Engineer: The target is a DUF403 domain-containing protein from Gammaproteobacteria, possibly just one domain of it. Its binding site is mostly helical, with nonpolar patches and several glutamates.

The target sequence: MLSRTASELFWMARYLERAESYARVLDVTWKLSMIPRHSQQSRDLALPLNLSMTHELFQARHARFTMSNLLNFFALDGNNPCSIYSCVEMAWNNAHAVRGSLSAEVWESINATRIELRTLRQQGLGELGSDGFLSG

The starting 68-residue minibinder: MRFLYAFLLFLRYRAIEALLPIDDSPDVRRALREVRREYRRFYESLSPEEQRRFRRDFPEFFRALENN

Predicted starting complex, target first:
């Protein structure tokens, strides 16, 4: 059985790994959406939903199956437990519980990440760069 | 939101580093090796200009690459 401190660090890492996985999936999905392959476009856009099994939740929140809606759902939507925003919030909760085990640099980085995501959530995703989700 | 992936990866790396002295197990040691390899793959995937920006903006993350 892990100690409380070890458990919090373990789950911090698990949530960040989940966020990383969806960041990679969104990057691939974004890049594929820029290719004019209309016969496969719906299949390509469905990839993050298929991996997360969140079709019903997505449909409840979005009328149309578009790249913009998928980016909002998987990057920013706090009601999606698989979104990067939700994963970072959960990782922050774990980190806060064991803040003495983490350097000031880590705290500055996680807080800056949370602030950036909250700002983007309020402004929308229209400000993402043309090079893709991961690199900006 | 430039280099969001780098932030997520850096945070996971630091969490696993903090976990190792508390739970020194084969699984934790493997996770640490894997995140270090992913650092290197990410950095190597960057263009030379992006690498220069990365070294400038994330010196702690770059130092972690040097210690692999």

Analyst: Every structure and binding outcome here comes from computation, not experiment. Each candidate mutates the reference, meaning the best binder so far.

Engineer: Is a candidate with R12A and A31S going to bind worse?

Analyst: Yes, far worse by prediction, with no reliable pose. R12, in the binder's first helix, lies against target A13, L16 and E17 and forms a salt bridge with E20. A31 has no steady contact, so losing arginine is the likelier cause, though not isolated.

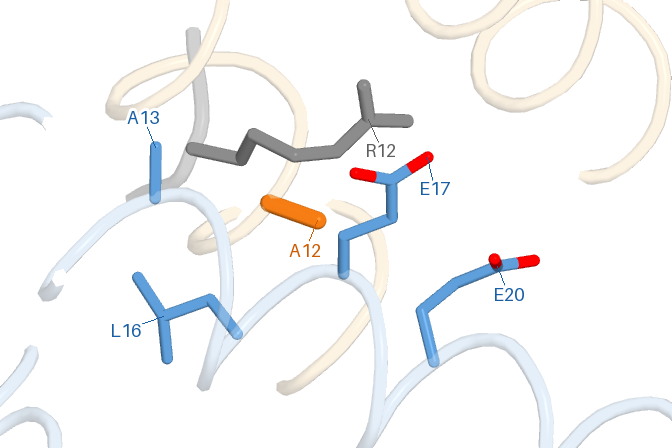
R12A near target A13, L16, E17 and E20, with the old side chain gray, the new orange and target residues blue. Dashes in these pictures mark polar contacts in a single prediction; the text counts only contacts that most of the models share.

Engineer: With L4K and L19D, would you expect a stronger or weaker binder?

Analyst: Much weaker, as modelled, and without a settled placement. These first-helix leucines cover nonpolar surface: L4 meets target I84 and F133, and L19 meets target A6, L9 and F10. Burying charges there is probably costly.

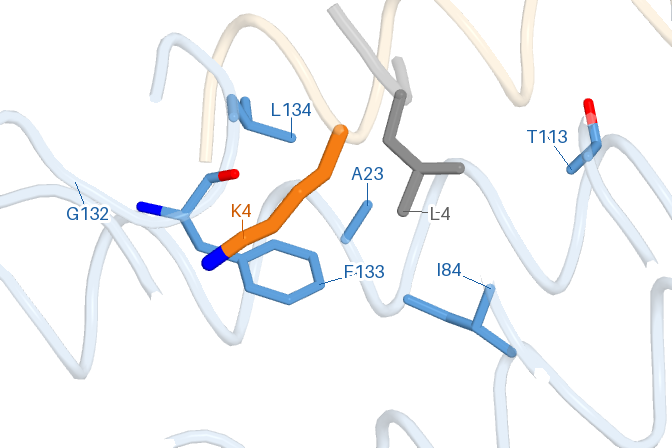
L4K overlaid on the reference pose, near target I84, F133 and L134.

Engineer: Does D27E bind more tightly than the reference?

Analyst: No, predicted binding is about equal. Neither acidic side chain at this second-helix position steadily touches the target.

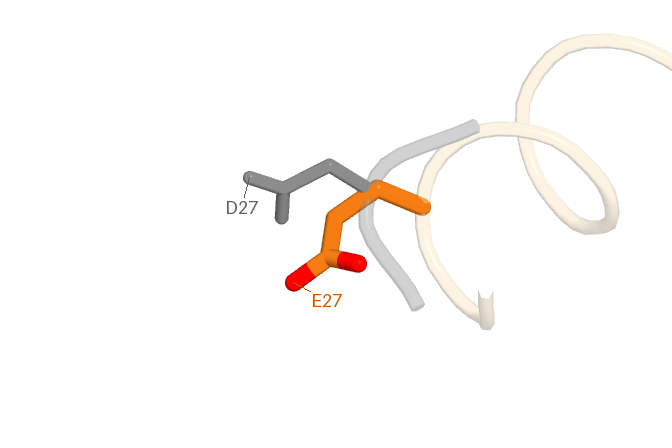
D27E, with no target residue close enough to draw.

Engineer: Would A18L hurt the binder's grip?

Analyst: Yes, the predicted grip weakens greatly, and no convincing complex forms. Binder A18 sits against target L9, where leucine may lack room.

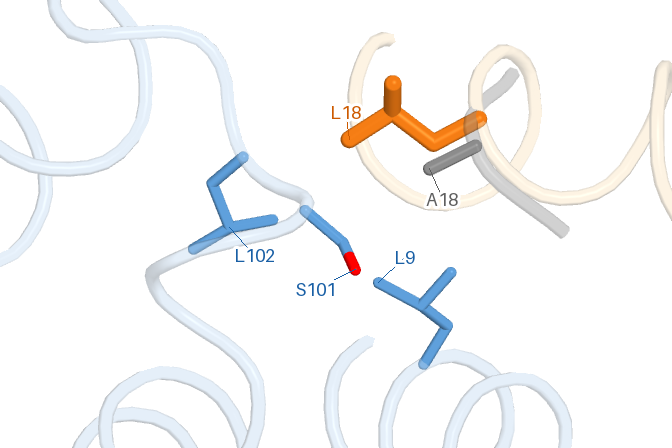
A18L near target L9, S101 and L102.

Engineer: Is A18Q with E60D going to bind worse?

Analyst: Yes, it is computed to be far worse. Q18 trades packing against target L9 for a hydrogen bond to S103, again suggesting a space suited to alanine. In the binder's fourth helix, D60 loses contact with target E105, a like charge. Either mutation could contribute.

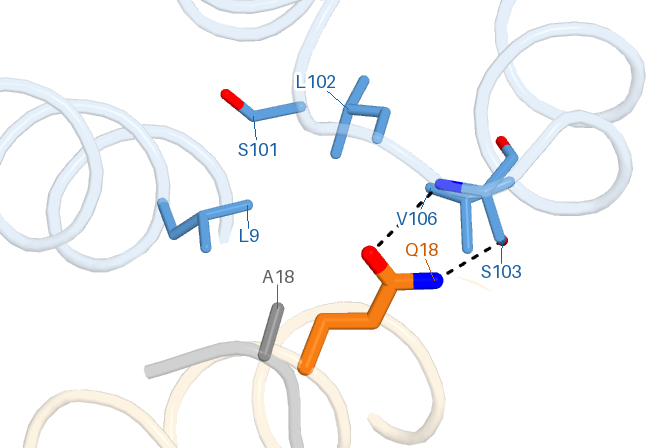
A18Q near target L9, S103 and V106.

Engineer: Would F10L, R12A, A15Y and I22R make a stronger or weaker binder?

Analyst: Far weaker in prediction, with no dependable pose. All four alter first-helix contacts. Tyrosine may crowd target M12 and A13, where A15 sits, while arginine may poorly replace I22 against target T5 and A6.

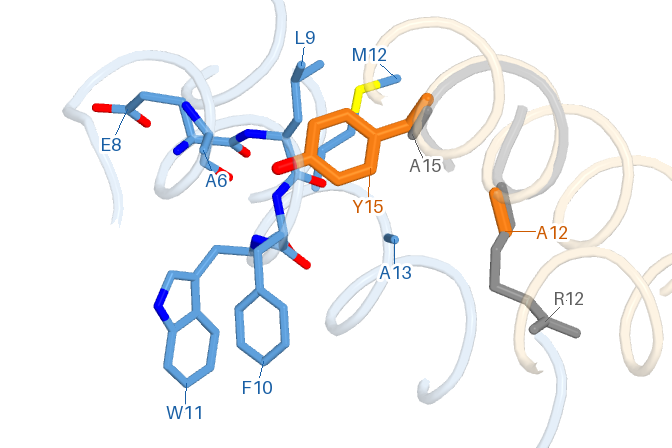
A15Y and R12A overlaid on the reference pose, near target L9, M12 and A13.

Engineer: Does L19A alone bind more tightly?

Analyst: No, much less tightly, as modelled. Alanine keeps target L9 but loses A6 and F10, plausibly leaving that nonpolar patch poorly covered in this candidate.

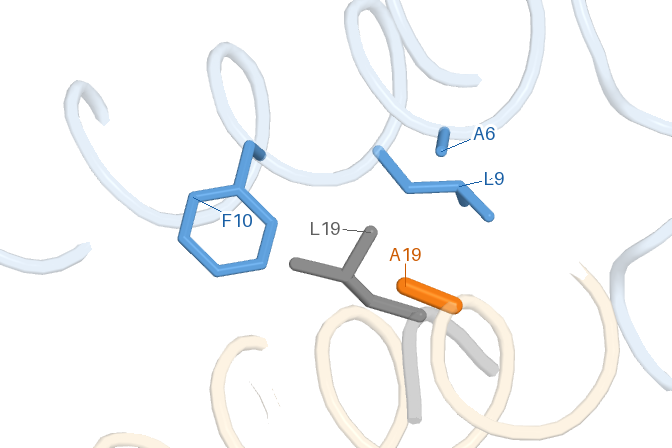
L19A near target A6, L9 and F10.

Engineer: Would L8F, L11F, R12K and E60A hurt the grip?

Analyst: Yes, predicted binding falls sharply, and placement becomes uncertain. Binder L8 rests on target A19 and E20, while L11 nestles among target L16, V106, S109 and I110. Rigid rings may fit badly there, though the other mutations could matter too.

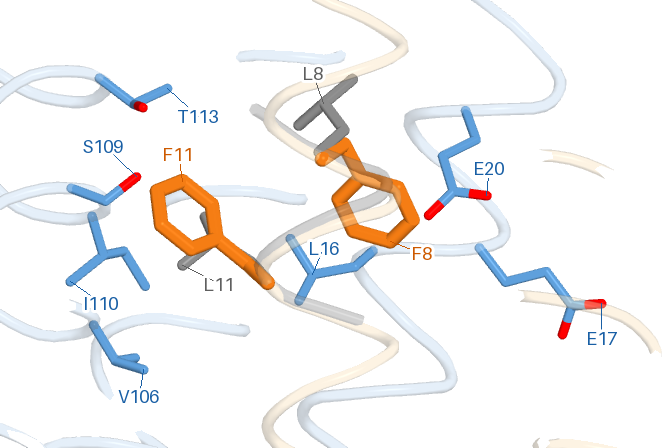
L11F and L8F overlaid on the reference pose, near target L16, E20, V106 and I110.

Engineer: Is a candidate with F10W, R12A, E38N and F61H going to bind worse?

Analyst: Yes, far worse computationally, with no trustworthy pose. It removes the binder's salt bridges to target E20 and R24 and enlarges the ring beside target E105 and S109. These effects cannot be separated.

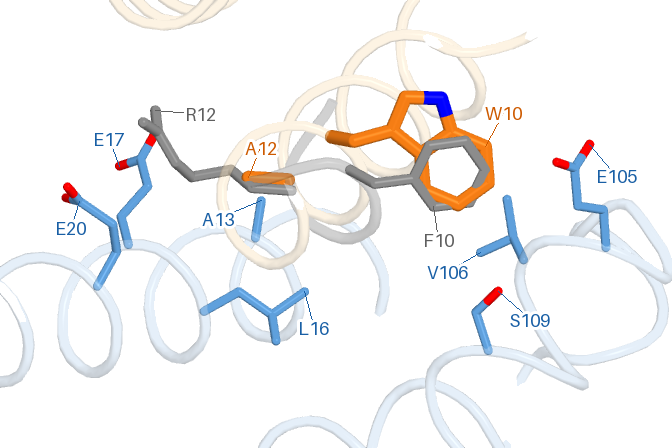
R12A and F10W near target E20, E105 and S109.

Engineer: With L11I and R12Y, stronger or weaker?

Analyst: Much weaker is the prediction, without a clear binding arrangement. Isoleucine branches nearer the backbone, perhaps disturbing the fit against target L16 and I110, and tyrosine cannot replace arginine's charge at target E20.

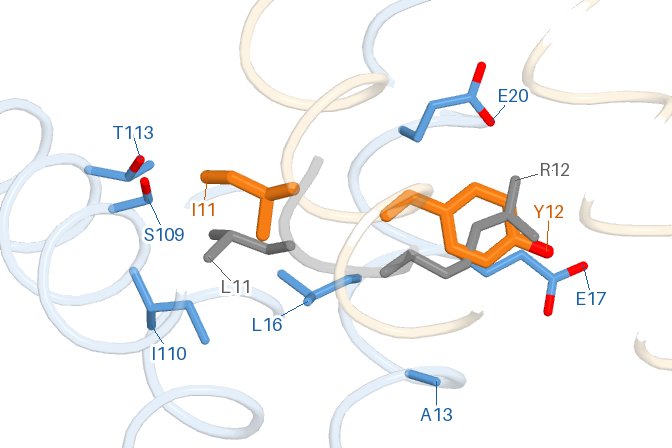
L11I and R12Y near target L16, E20 and I110.

Engineer: Does F7R with E38N bind more tightly than the reference?

Analyst: Yes, more tightly by prediction, so both enter the reference. Binder F7 only grazes target T113, whereas R7 lies against it and hydrogen-bonds to both S109 and T113. On the second helix, N38 exchanges a salt bridge with target R24 for a hydrogen bond to E20. Binder R12 also gains a bridge to target E17. Better polar pairing may explain the joint gain.

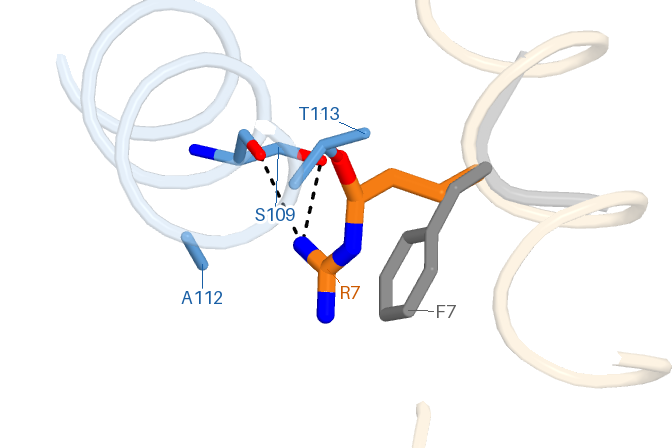
F7R near target S109, A112 and T113.

Engineer: Would R7E and F10I hurt that grip?

Analyst: Yes, modelled binding weakens. E7 loses both hydrogen bonds and puts negative charge near target E116, probably causing repulsion. I10 also gives up phenylalanine's contacts with target V106 and S109.

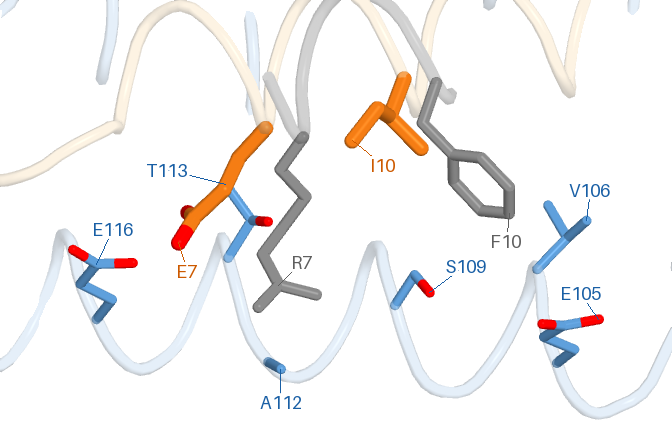
R7E and F10I near target V106, S109, T113 and E116.

Engineer: Are R7M, I22A, F61L and R63H together going to make binding worse?

Analyst: Yes, far worse in prediction, leaving no assured pose. Methionine cannot reproduce R7's hydrogen bonds, and alanine offers less surface than I22 to target T5 and A6. Binder F61 and R63 have little or no target contact to lose.

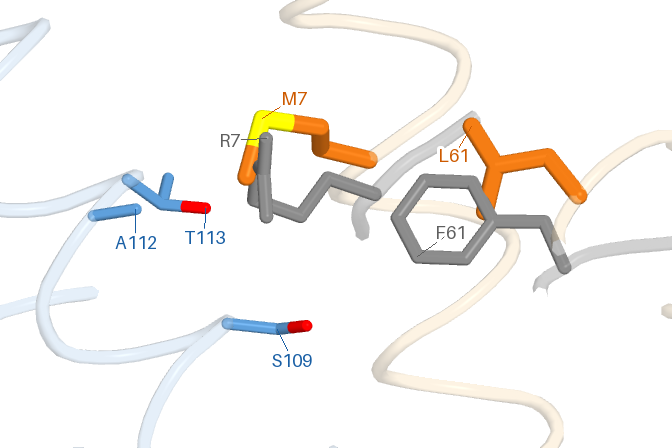
R7M and F61L near target S109, A112 and T113.

Engineer: Would you call a candidate with R7Y, L9M, F10A and L11Y stronger or weaker?

Analyst: Far weaker, as computed, with its position unresolved. It drops R7's charge and binder F10's ring, and changes the contact with target E20. Tyrosine may also be too bulky and polar for L11's largely hydrophobic pocket.

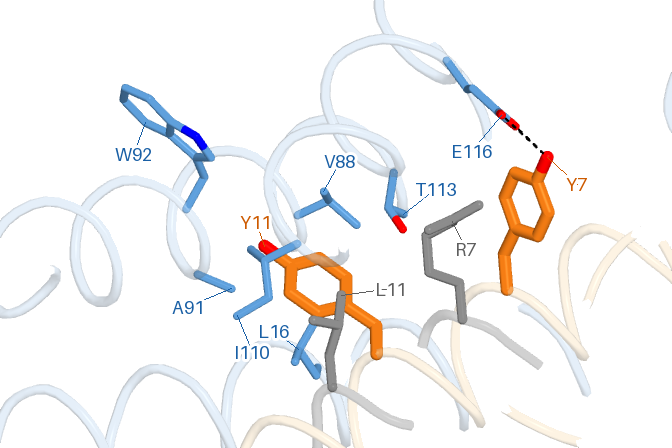
L11Y and R7Y near target L16, I110, T113 and E116.

Engineer: Do F3M, R12F, L19E and F61K tighten binding?

Analyst: No, predicted binding is much looser, and no credible pose emerges. R12F removes the bridges to target E17 and E20, while L19E brings charge to the nonpolar patch at target A6, L9 and F10. Both are plausible liabilities.

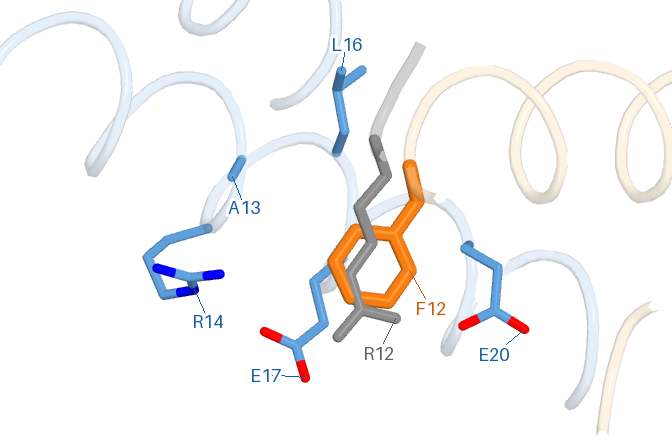
R12F near target L16, E17 and E20.

Engineer: Would Y5R, R12A, L19A and D27E hurt the grip?

Analyst: No, they improve predicted binding, and all four join the reference. R5 keeps tyrosine's packing against target E20, A23 and R24 and adds a salt bridge to E20, though R24 is now a neighbouring like charge. A12 touches target A13, and A19 meets target A6 and L9. Binder E27 and I16 now cover target F10, and binder D23 hydrogen-bonds to the backbone of target S3.

R12A and L19A both appear in much poorer candidates, so context matters. Perhaps R5 takes over R12's charge pairing while E27 and I16 replace L19's packing, but no single mutation can be credited.

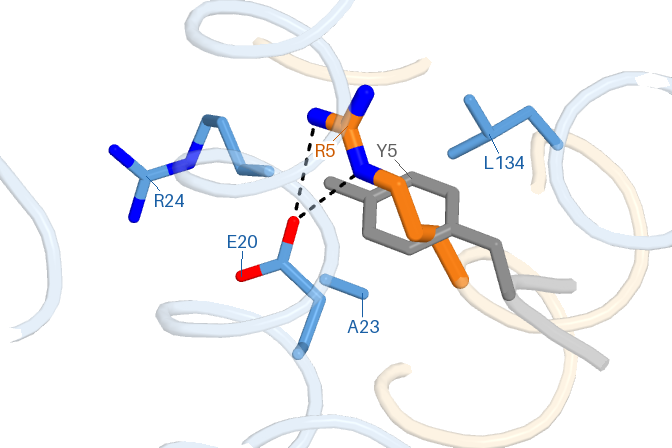
Y5R near target E20, A23, R24 and L134.

Engineer: Is E34R going to bind worse?

Analyst: No, about equally in the model, so the reference stays. This second-helix position swaps a salt bridge with target R14 for one with E17, while remaining near R14's positive charge. The trade appears even.

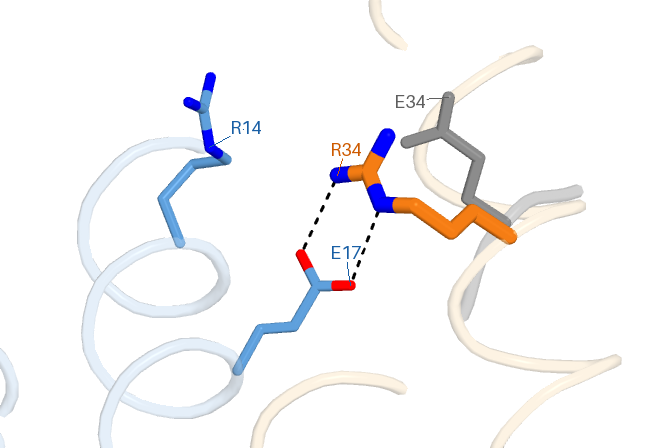
E34R near target R14 and E17.

Engineer: With Y39M, stronger or weaker?

Analyst: Stronger, by prediction, and it becomes the reference. Neither side chain at this second-helix position steadily meets the target, so contacts do not explain the gain.

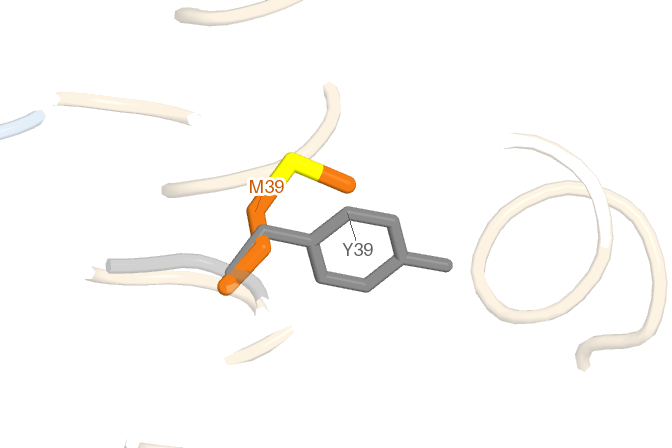
Y39M, with no target residue close enough to draw.

Engineer: Does R14L with A15M bind more tightly?

Analyst: No, it is expected to bind far less tightly. L14 retains target V106, and M15 adds target L9 to M12 and A13. But binder R7 loses its hydrogen bond to target T113, L11 loses target V106, and A18 loses target L9. Methionine's bulk may displace the helix, although R14L could contribute.

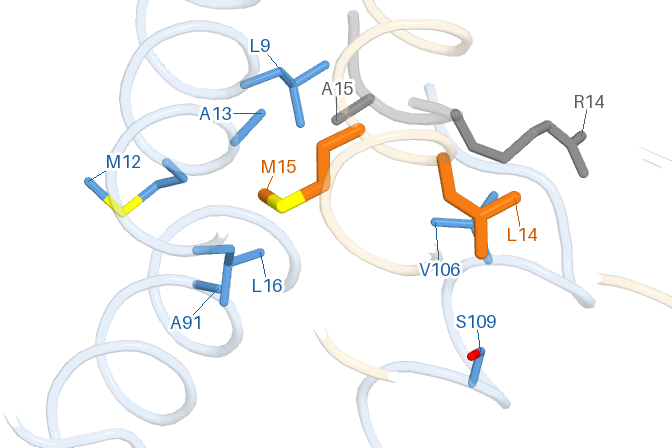
A15M and R14L near target L9, M12, A13 and V106.

Engineer: Which design is best overall?

Analyst: The one carrying Y5R, F7R, R12A, L19A, D27E, E38N and Y39M. It has a confidently modelled interface and far better predicted binding than the start.

Its sequence: MRFLRARLLFLAYRAIEAALPIDDSPEVRRALREVRRNMRRFYESLSPEEQRRFRRDFPEFFRALENN

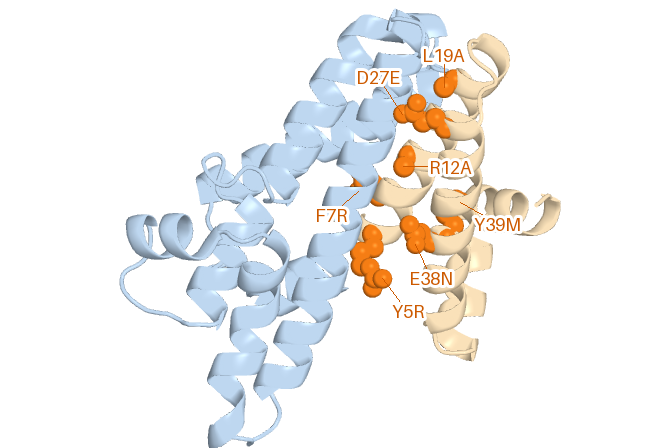
The final complex, with the target pale blue, the binder pale orange and mutated side chains as orange spheres.

Engineer: What does this target want from a binder?

Analyst: The predictions favor a first helix with a nonpolar face: L4 against target F133, L8 against target A19, L11 among target V106, S109 and I110, and I16 over target F10, helped by second-helix E27. They favor small residues at binder positions 15 and 18, facing target M12, A13 and L9.

Around that face, they favor complementary polar groups: binder R5 paired with target E20, R7 with target T113 and E116, and N38 with target E17 in the final model. Methionine is preferred to tyrosine at 39, for unclear reasons.

They disfavor bulk at 18 and, judging only from combined mutations, bulk at 15, aromatic rings at 11, charge at 4 or 19, and an acid at 7. Alanines at 12 and 19 fare well only where other binder residues engage target E20 and F10.